# Reading a binding site on NusB, one swap at a time

How can a small helical protein cover exposed hydrocarbon on its partner while also satisfying the polar groups around it? That is the problem posed by this site on NusB, a transcription antitermination factor from Bacillota.

Target sequence: MEISRNKQHDYAFQVIYSFLILETCKVTIDFQKIIELIYDEPYDEIDVFSKELLIDSLKYQNIIINFVEKYLKNWRFNRLNYCSQAILILSLAEYYYMKDVDKAVIINIAVKLAKKYAGENDYRFINGVLDNCLKENGRIE

Starting minibinder: MLTREEMIEQLDEMIDALEEEAVTEKSEEAIEELEDFKEELMRYVDSGDGGDGDIDDDFVDTFLDALQHIIIRFVIRAALQ

Predicted structure:
Amino acid sequence: MEISRNKQHDYAFQVIYSFLILETCKVTIDFQKIIELIYDEPYDEIDVFSKELLIDSLKYQNIIINFVEKYLKNWRFNRLNYCSQAILILSLAEYYYMKDVDKAVIINIAVKLAKKYAGENDYRFINGVLDNCLKENGRIE
Amino acid sequence: MLTREEMIEQLDEMIDALEEEAVTEKSEEAIEELEDFKEELMRYVDSGDGGDGDIDDDFVDTFLDALQHIIIRFVIRAALQ
Repeated sequence: MEISRNKQHDYAFQVIYSFLILETCKVTIDFQKIIELIYDEPYDEIDVFSKELLIDSLKYQNIIINFVEKYLKNWRFNRLNYCSQAILILSLAEYYYMKDVDKAVIINIAVKLAKKYAGENDYRFINGVLDNCLKENGRIE
Repeated sequence: MLTREEMIEQLDEMIDALEEEAVTEKSEEAIEELEDFKEELMRYVDSGDGGDGDIDDDFVDTFLDALQHIIIRFVIRAALQ
């Protein structure tokens, strides 16, 4: 039942992106339901990598946002389009909290997502932000 | 519990959010679905058939479910095309 790592990143992006848009509605959001709808599987059958990435993304969302804002040159994170927000949250959650892959791999994943879901200005922006905020020491708290 | 006015406000906020996305015709399609939903709610409110006390919990649940499905459909469509 394990889908490819590329698909795991793509589905995880879709979940976070959907969550961020729905969060504007100021209603209680059923995160597990979003996951099940995107993955088209019962939650218990979803692979461990996807679950850990999604849980870390949600759990550390605010810490990640505060950290990234330091690198946005006087822009607030919430001024970014939701696609860029989702990619940045997912990328930092994987890099800093799962710690399985290096900076270059994280940036390649993020740029691939941005090319699929966003535009040329967005993936260049995301590349630049991640190049500055992914630190070799591995901590953002 | 959402009132009719709060439901319309939620739709306006979501439409505004999607208009800020630098995304293809997929966001425009979702915005049209949300605008159609908003017009339907406004016709219901304008007709005077319901005051605040006429919207029941089942309608509110249906509204929230519809919003979720519109957004998830938008994201899935963006992923496929």

The 81-residue binder meets the target through its helices 1 and 3. Every structure and outcome here is computed, and none is measured. Each trial is compared with the current lead, initially the starting design.

## Trial 1: L2I/I72P

Binder L2, in a loop, has no steady target contact, while I72 in helix 3 rests against target I34 and L37. Does L2I/I72P send binding up, down or leave it flat?

Result: Predicted binding goes far down, and the pair is dropped. No reliable bound arrangement emerges. Proline probably disrupts helix 3, although neither swap is tested alone.

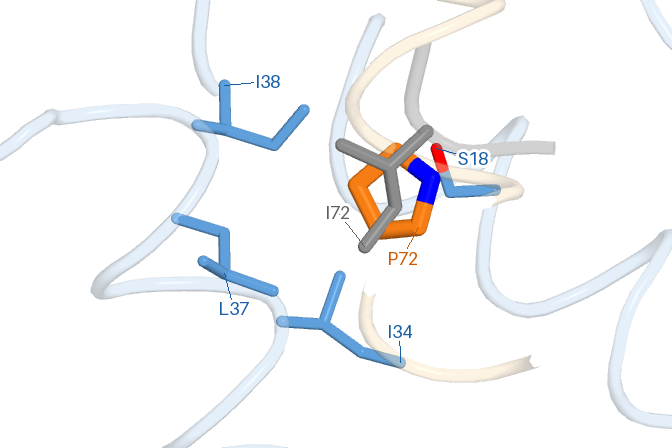
I72P near target I34, L37 and I38, with the old side chain gray, the new one orange and target residues blue, as in all close-ups. Dashes in these pictures mark polar contacts in a single prediction; the description keeps to bonds found in a majority of the models.

## Trial 2: L67M

Binder L67, in helix 3, only grazes target L22 and C25. What does L67M do to binding?

Result: It enhances predicted binding and becomes the current lead. M67 settles against target C25, perhaps because its flexible, unbranched chain reaches where leucine cannot.

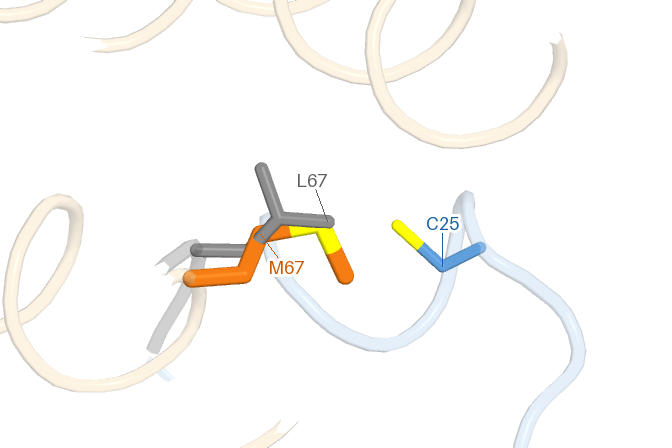
L67M beside target C25.

## Trial 3: A79G

Binder A79, late in helix 3, touches target Q14 and Y117, and its backbone hydrogen-bonds to target K116. Does the A79G variant bind more tightly than the current lead?

Result: Yes, it is predicted to bind more tightly, and G79 is kept. Only the backbone hydrogen bond remains, so the contacts do not explain the gain.

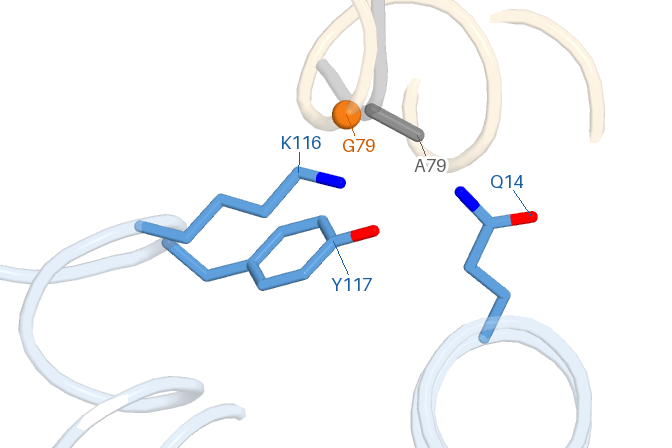
A79G with target Q14, K116 and Y117.

## Trial 4: E13D/M67F

Binder E13, in helix 1, forms a salt bridge with target K26, and M67 touches target C25. What consequence does E13D/M67F have?

Result: Predicted binding weakens, so neither swap stays. F67 touches target L22 and C25, but the shorter D13 loses the salt bridge. Either that loss or the ring's bulk could be responsible.

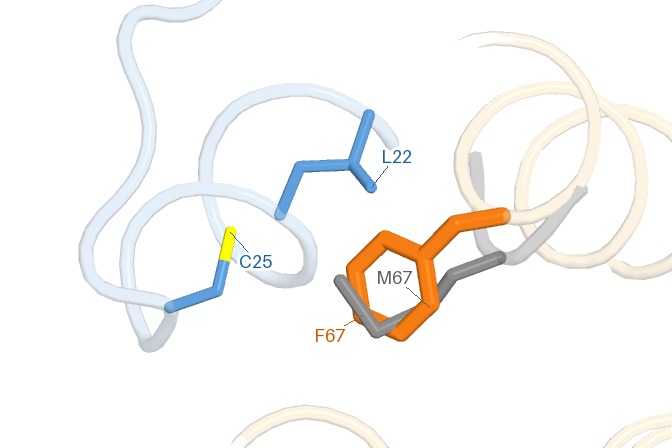
M67F with target L22 and C25.

## Trial 5: H69R

Binder H69, in helix 3, lies against target L37. If H69R is made, does binding suffer?

Result: No, predicted binding holds about steady, and H69 stays. Arginine preserves the contact but brings positive charge near target K33, apparently at little net cost.

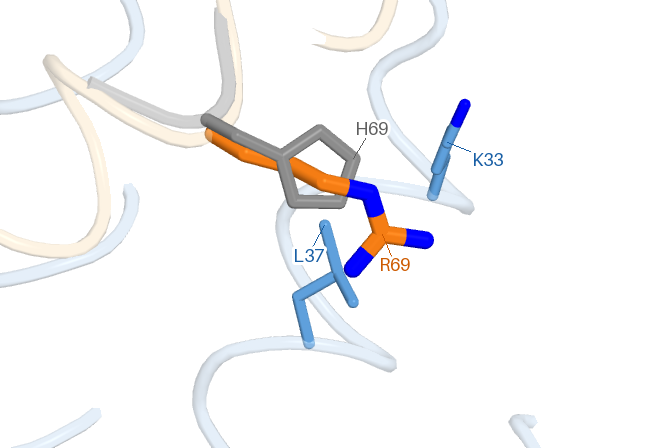
H69R with target K33 and L37.

## Trial 6: Q10E

Binder Q10, in helix 1, touches target C25 and hydrogen-bonds to the backbone of target K26. Does Q10E give tighter binding than the current lead?

Result: No, modelled binding is about as tight, and Q10 stays. Glutamate keeps both interactions and also leans on target K26. Its similar shape and ability to hydrogen-bond probably matter more than its charge.

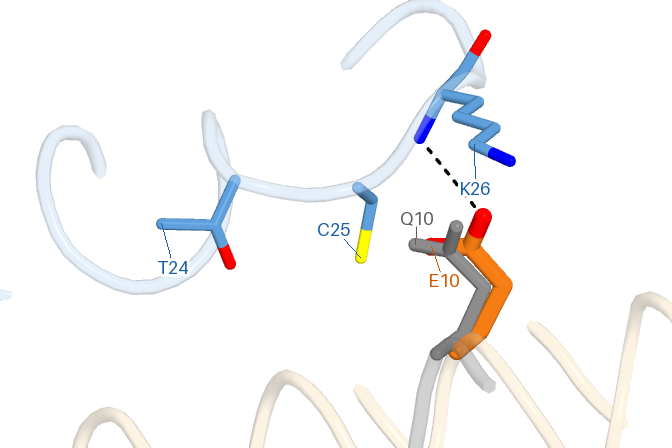
Q10E with target T24, C25 and K26.

## Trial 7: A17V/I72F

Binder A17, in helix 1, touches target Y82, while I72 now meets target I34, L37 and I38. With A17V/I72F, is binding up, down or flat?

Result: Down, by prediction, and the pair is dropped. V17 adds target I21, but F72 loses target I34, and contacts around target C25 and V27 rearrange. The ring may fit poorly, though its effect is not isolated.

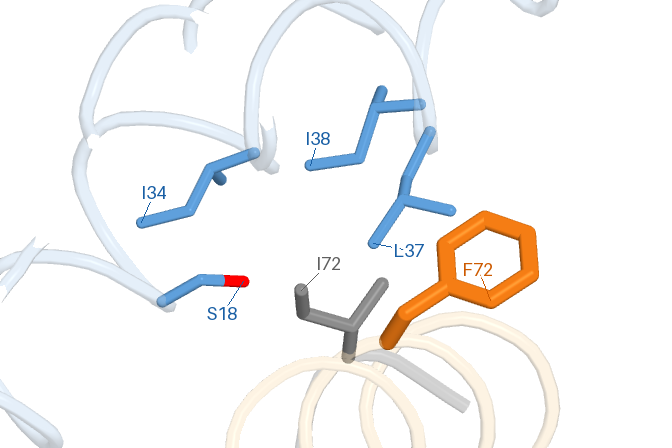
I72F with target S18, I34, L37 and I38.

## Trial 8: A17H

Binder A17 still offers just a methyl group to target Y82. What does A17H do to binding?

Result: It impairs predicted binding and is discarded. H17 touches target T24 and Y82 and hydrogen-bonds to the latter, while binder L2 loses target V27. The new bond may not repay the cost of stripping water from a polar ring.

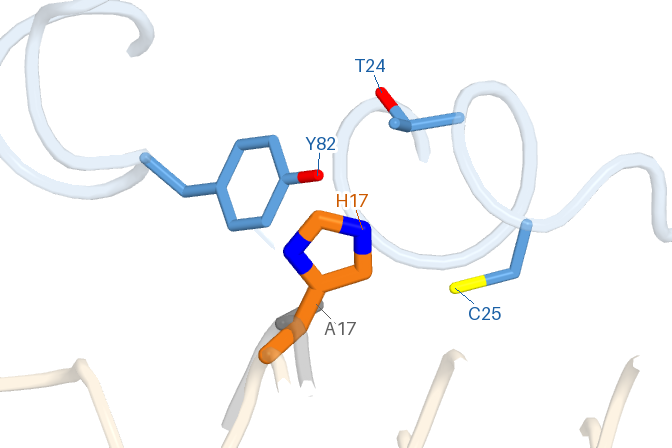
A17H with target T24, C25 and Y82.

## Trial 9: I72V/I76K

Binder I72 meets target I34, L37 and I38, and I76, a helical turn later, also touches I38. Does I72V/I76K bind more tightly than the current lead?

Result: Yes, predicted binding is tighter, and both swaps carry forward. V72 retains target L37 and I38, and K76 still touches I38. Binder I71 gains target S18, while G79 loses its hydrogen bond, among other shifts. Helix 3 may seat better, but neither swap can be credited alone.

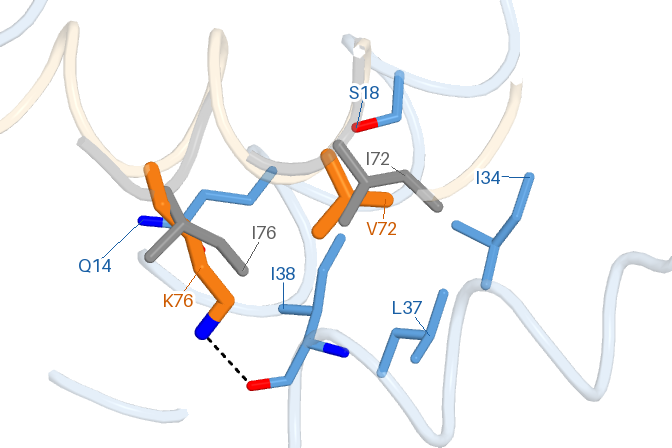
I72V/I76K with target Q14, S18, I34, L37 and I38.

## Trial 10: M14F

Binder M14, in helix 1, rests against target L22 and C25. What consequence does M14F have?

Result: Predicted binding weakens, so M14 stays. F14 keeps those neighbours and adds target I21. The contacts do not explain the loss, though a rigid ring may adapt less well than methionine.

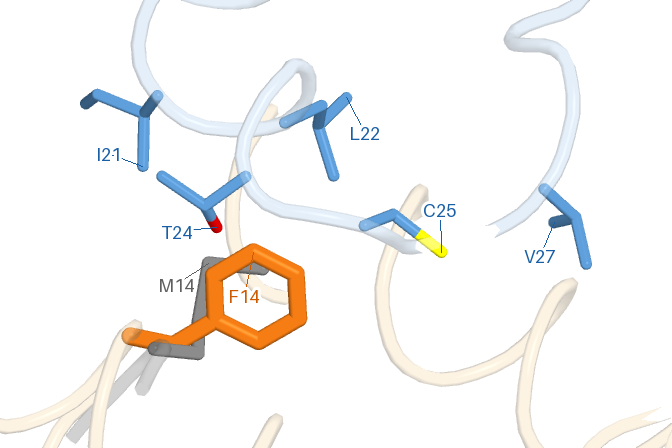
M14F with target I21, L22 and C25.

## Trial 11: V75A

Binder V75, in helix 3, nestles among target Q14, Y17 and S18. If V75A is made, does binding suffer?

Result: Yes, predicted binding suffers, and V75 stays. Alanine reaches only target Y17, and binder E21 loses a hydrogen bond to the backbone of target C83. New contacts from binder F74 and A78 apparently cannot make up for the emptied space.

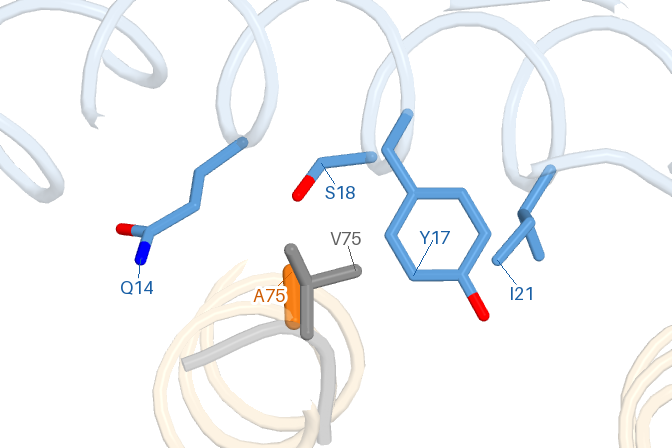
V75A with target Q14, Y17, S18 and I21.

## Trial 12: A17I/I71A

Binder A17 touches target Y82, while I71 in helix 3 meets target S18, I21 and L22. Does A17I/I71A give tighter binding than the current lead?

Result: Yes, modelled binding is tighter, and both swaps are kept. I17 spans target I21, T24 and Y82, while A71 retains only L22. Binder Q68 and V72 gain target I34, and K76 hydrogen-bonds to target Q14. Growing one helix's face while trimming the other's may improve the overall fit.

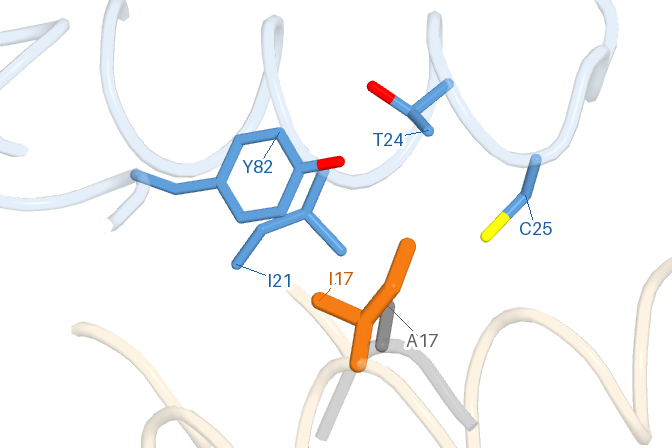
A17I with target I21, T24, C25 and Y82.

## Trial 13: L64F/M67K

In helix 3, binder L64 now touches target T28, and M67 touches target V27. With L64F/M67K, is binding up, down or flat?

Result: Predicted binding goes far down, and the pair is dropped. The binder shifts, F64 finds no steady partner, and K67 hydrogen-bonds to the backbone of target C25. Binder Q10 loses target K26 and V27. Added bulk, charge at a nonpolar contact, or both may dislodge this region.

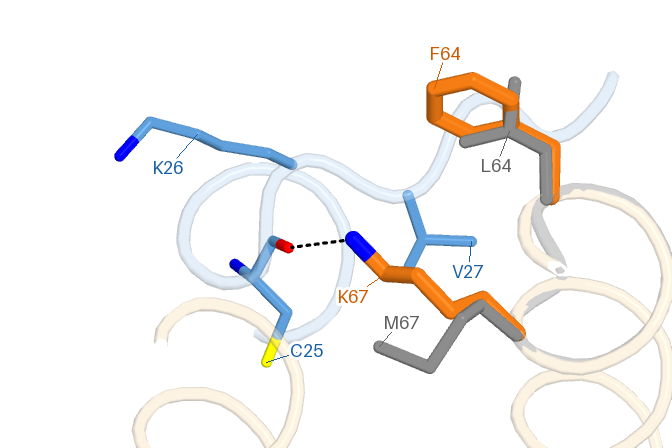
L64F/M67K with target C25, K26 and V27, the old binder laid onto the new pose.

## Trial 14: H69R

Binder H69 still lies against target L37, now in a lead altered at positions 17, 71, 72 and 76. What does H69R do here?

Result: It leaves predicted binding about unchanged, and H69 stays. R69 keeps target L37, while binder L18 loses target I21. Either side chain seems adequate for this contact.

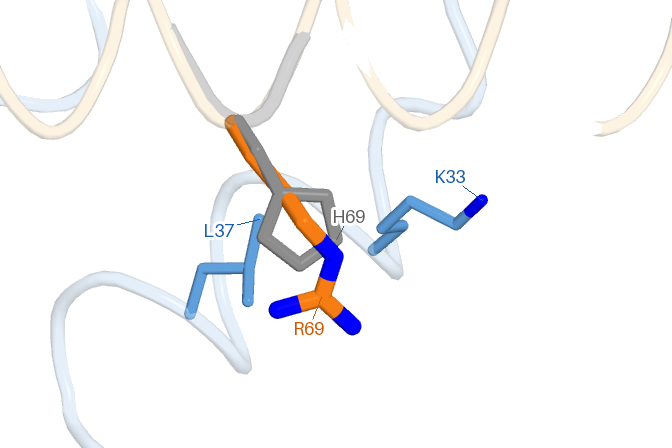
H69R with target K33 and L37.

## Trial 15: M7A/I17L

In helix 1, binder M7 has no steady target contact, while I17 spans target I21, T24 and Y82. Does M7A/I17L bind more tightly than the current lead?

Result: Yes, it is predicted to, and both swaps carry forward. A7 makes no steady contact, and L17 keeps the same partners. Binder Q10 leans on target K26, while M14 loses target L22. The contacts offer no clear explanation, but alanine and leucine both favor helices and might steady this one.

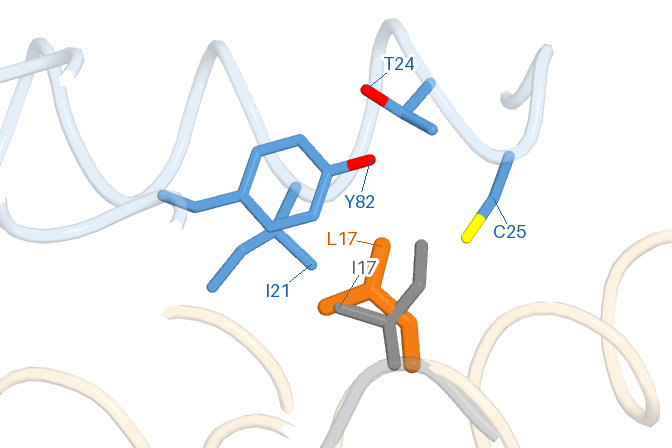
I17L with target I21, T24, C25 and Y82.

## Trial 16: D65N/A71R

In helix 3, binder D65 forms a salt bridge with target K33, and A71 touches target L22. What consequence does D65N/A71R have?

Result: Predicted binding becomes far weaker, and the pair is dropped. The model cannot place the binder with confidence. Asparagine removes the bridge's negative charge, and arginine brings bulk and charge to a nonpolar spot; either could contribute.

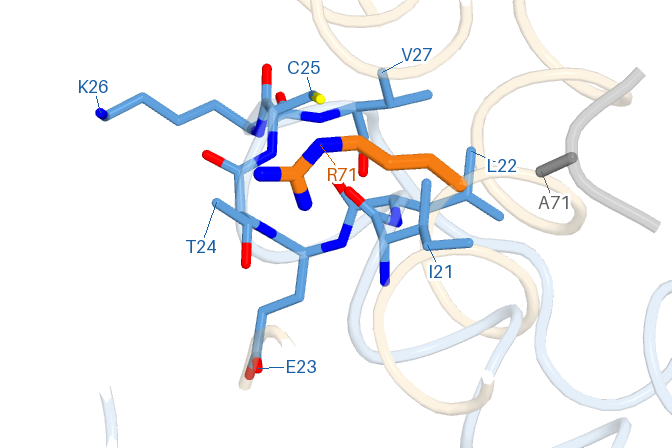
A71R near target I21, L22 and C25, the variant laid onto the earlier design's pose.

## Trial 17: Q10M

Binder Q10 touches target K26 and V27 and hydrogen-bonds to the K26 backbone. If Q10M is made, does binding suffer?

Result: Yes, predicted binding suffers, so Q10 stays. M10 retains only target V27, and binder E21, L64 and Q81 also lose contacts. Since glutamate keeps the hydrogen bond and is tolerated, losing that bond is the likely cause.

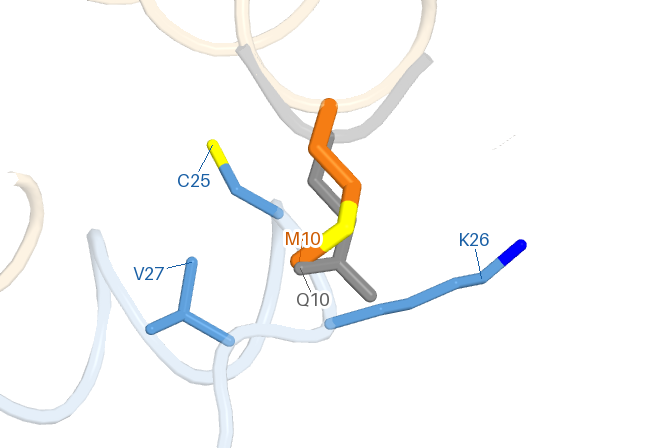
Q10M with target C25, K26 and V27.

## Trial 18: K76Q

Binder K76 lies along target I38 and hydrogen-bonds to its backbone and to target Q14. Does K76Q give tighter binding than the current lead?

Result: No, modelled binding is about as tight, and K76 stays. Q76 keeps only the bond to target Q14, and binder Q81 loses its bond to target K116. Positive charge therefore seems dispensable at 76.

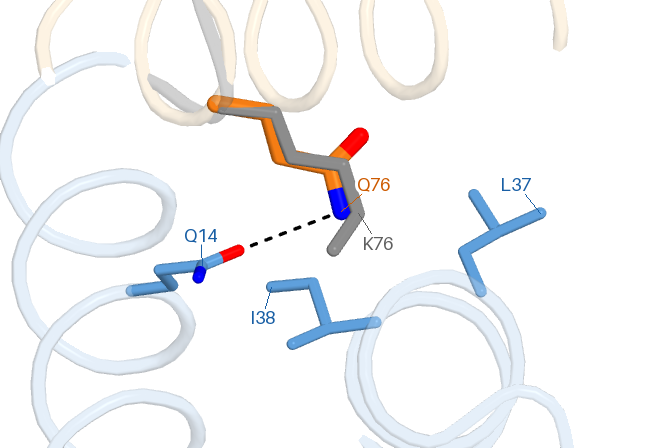
K76Q with target Q14, L37 and I38.

## Trial 19: A71D/Q81R

Binder A71 touches target L22, and the terminal Q81 hydrogen-bonds to the backbone of target K116. With A71D/Q81R, is binding up, down or flat?

Result: Predicted binding goes far down, and the pair is dropped. No dependable complex emerges. As in trial 16, burying charge at 71 is a plausible cause, but the accompanying swap prevents certainty.

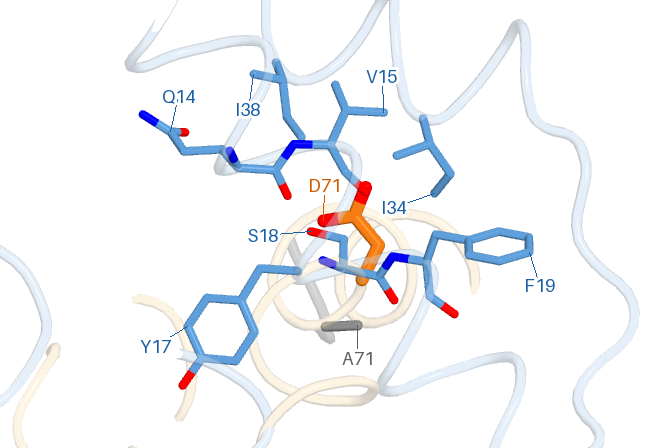
A71D near target Y17, S18 and I34, the variant laid onto the earlier design's pose.

## What this target wants

The best design comes from trial 15 and carries M7A/A17L/L67M/I71A/I72V/I76K/A79G. It is predicted to bind far better than the start, with a confidently modelled interface.

Final sequence: MLTREEAIEQLDEMIDLLEEEAVTEKSEEAIEELEDFKEELMRYVDSGDGGDGDIDDDFVDTFLDAMQHIAVRFVKRAGLQ

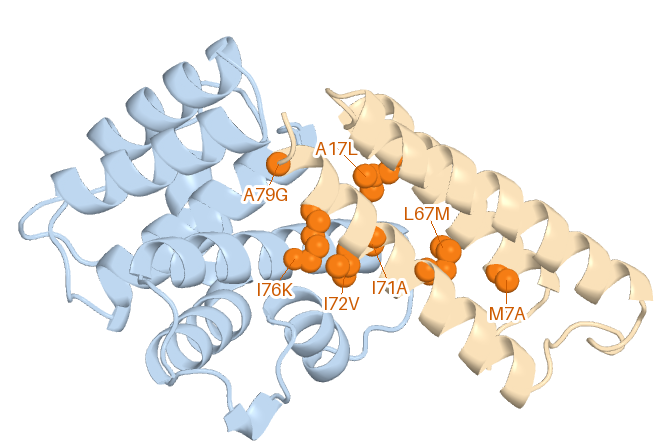
The final complex, with the target pale blue, the binder pale orange and side chains that differ from the start as orange spheres.

The predictions favor a core of modest nonpolar side chains. On binder helix 1, M14 covers target I21 and C25, and leucine or isoleucine at 17 spans target I21, T24 and Y82. On helix 3, M67 meets target V27, A71 meets L22, V72 covers I34, L37 and I38, and V75 fills the space by Q14, Y17 and S18. The choices at 17, 71 and 72 are supported only in paired swaps.

Around this core, the predictions favor a hydrogen-bonding side chain at binder position 10 for the target K26 backbone, and accept lysine or glutamine at 76 beside target Q14. Binder E21 bonds to target Y17 and the Y82 and C83 backbone, and D65 pairs with target K33, though neither is tested alone. Binder position 69 tolerates histidine or arginine, and glycine is favored over alanine at 79.

The predictions disfavor F14, H17, M10 and A75 in the binder. Paired swaps also warn against proline at 72, phenylalanine at 64, 67 or 72, and charge at 67 or 71. Overall, they reward a close fit more than added bulk.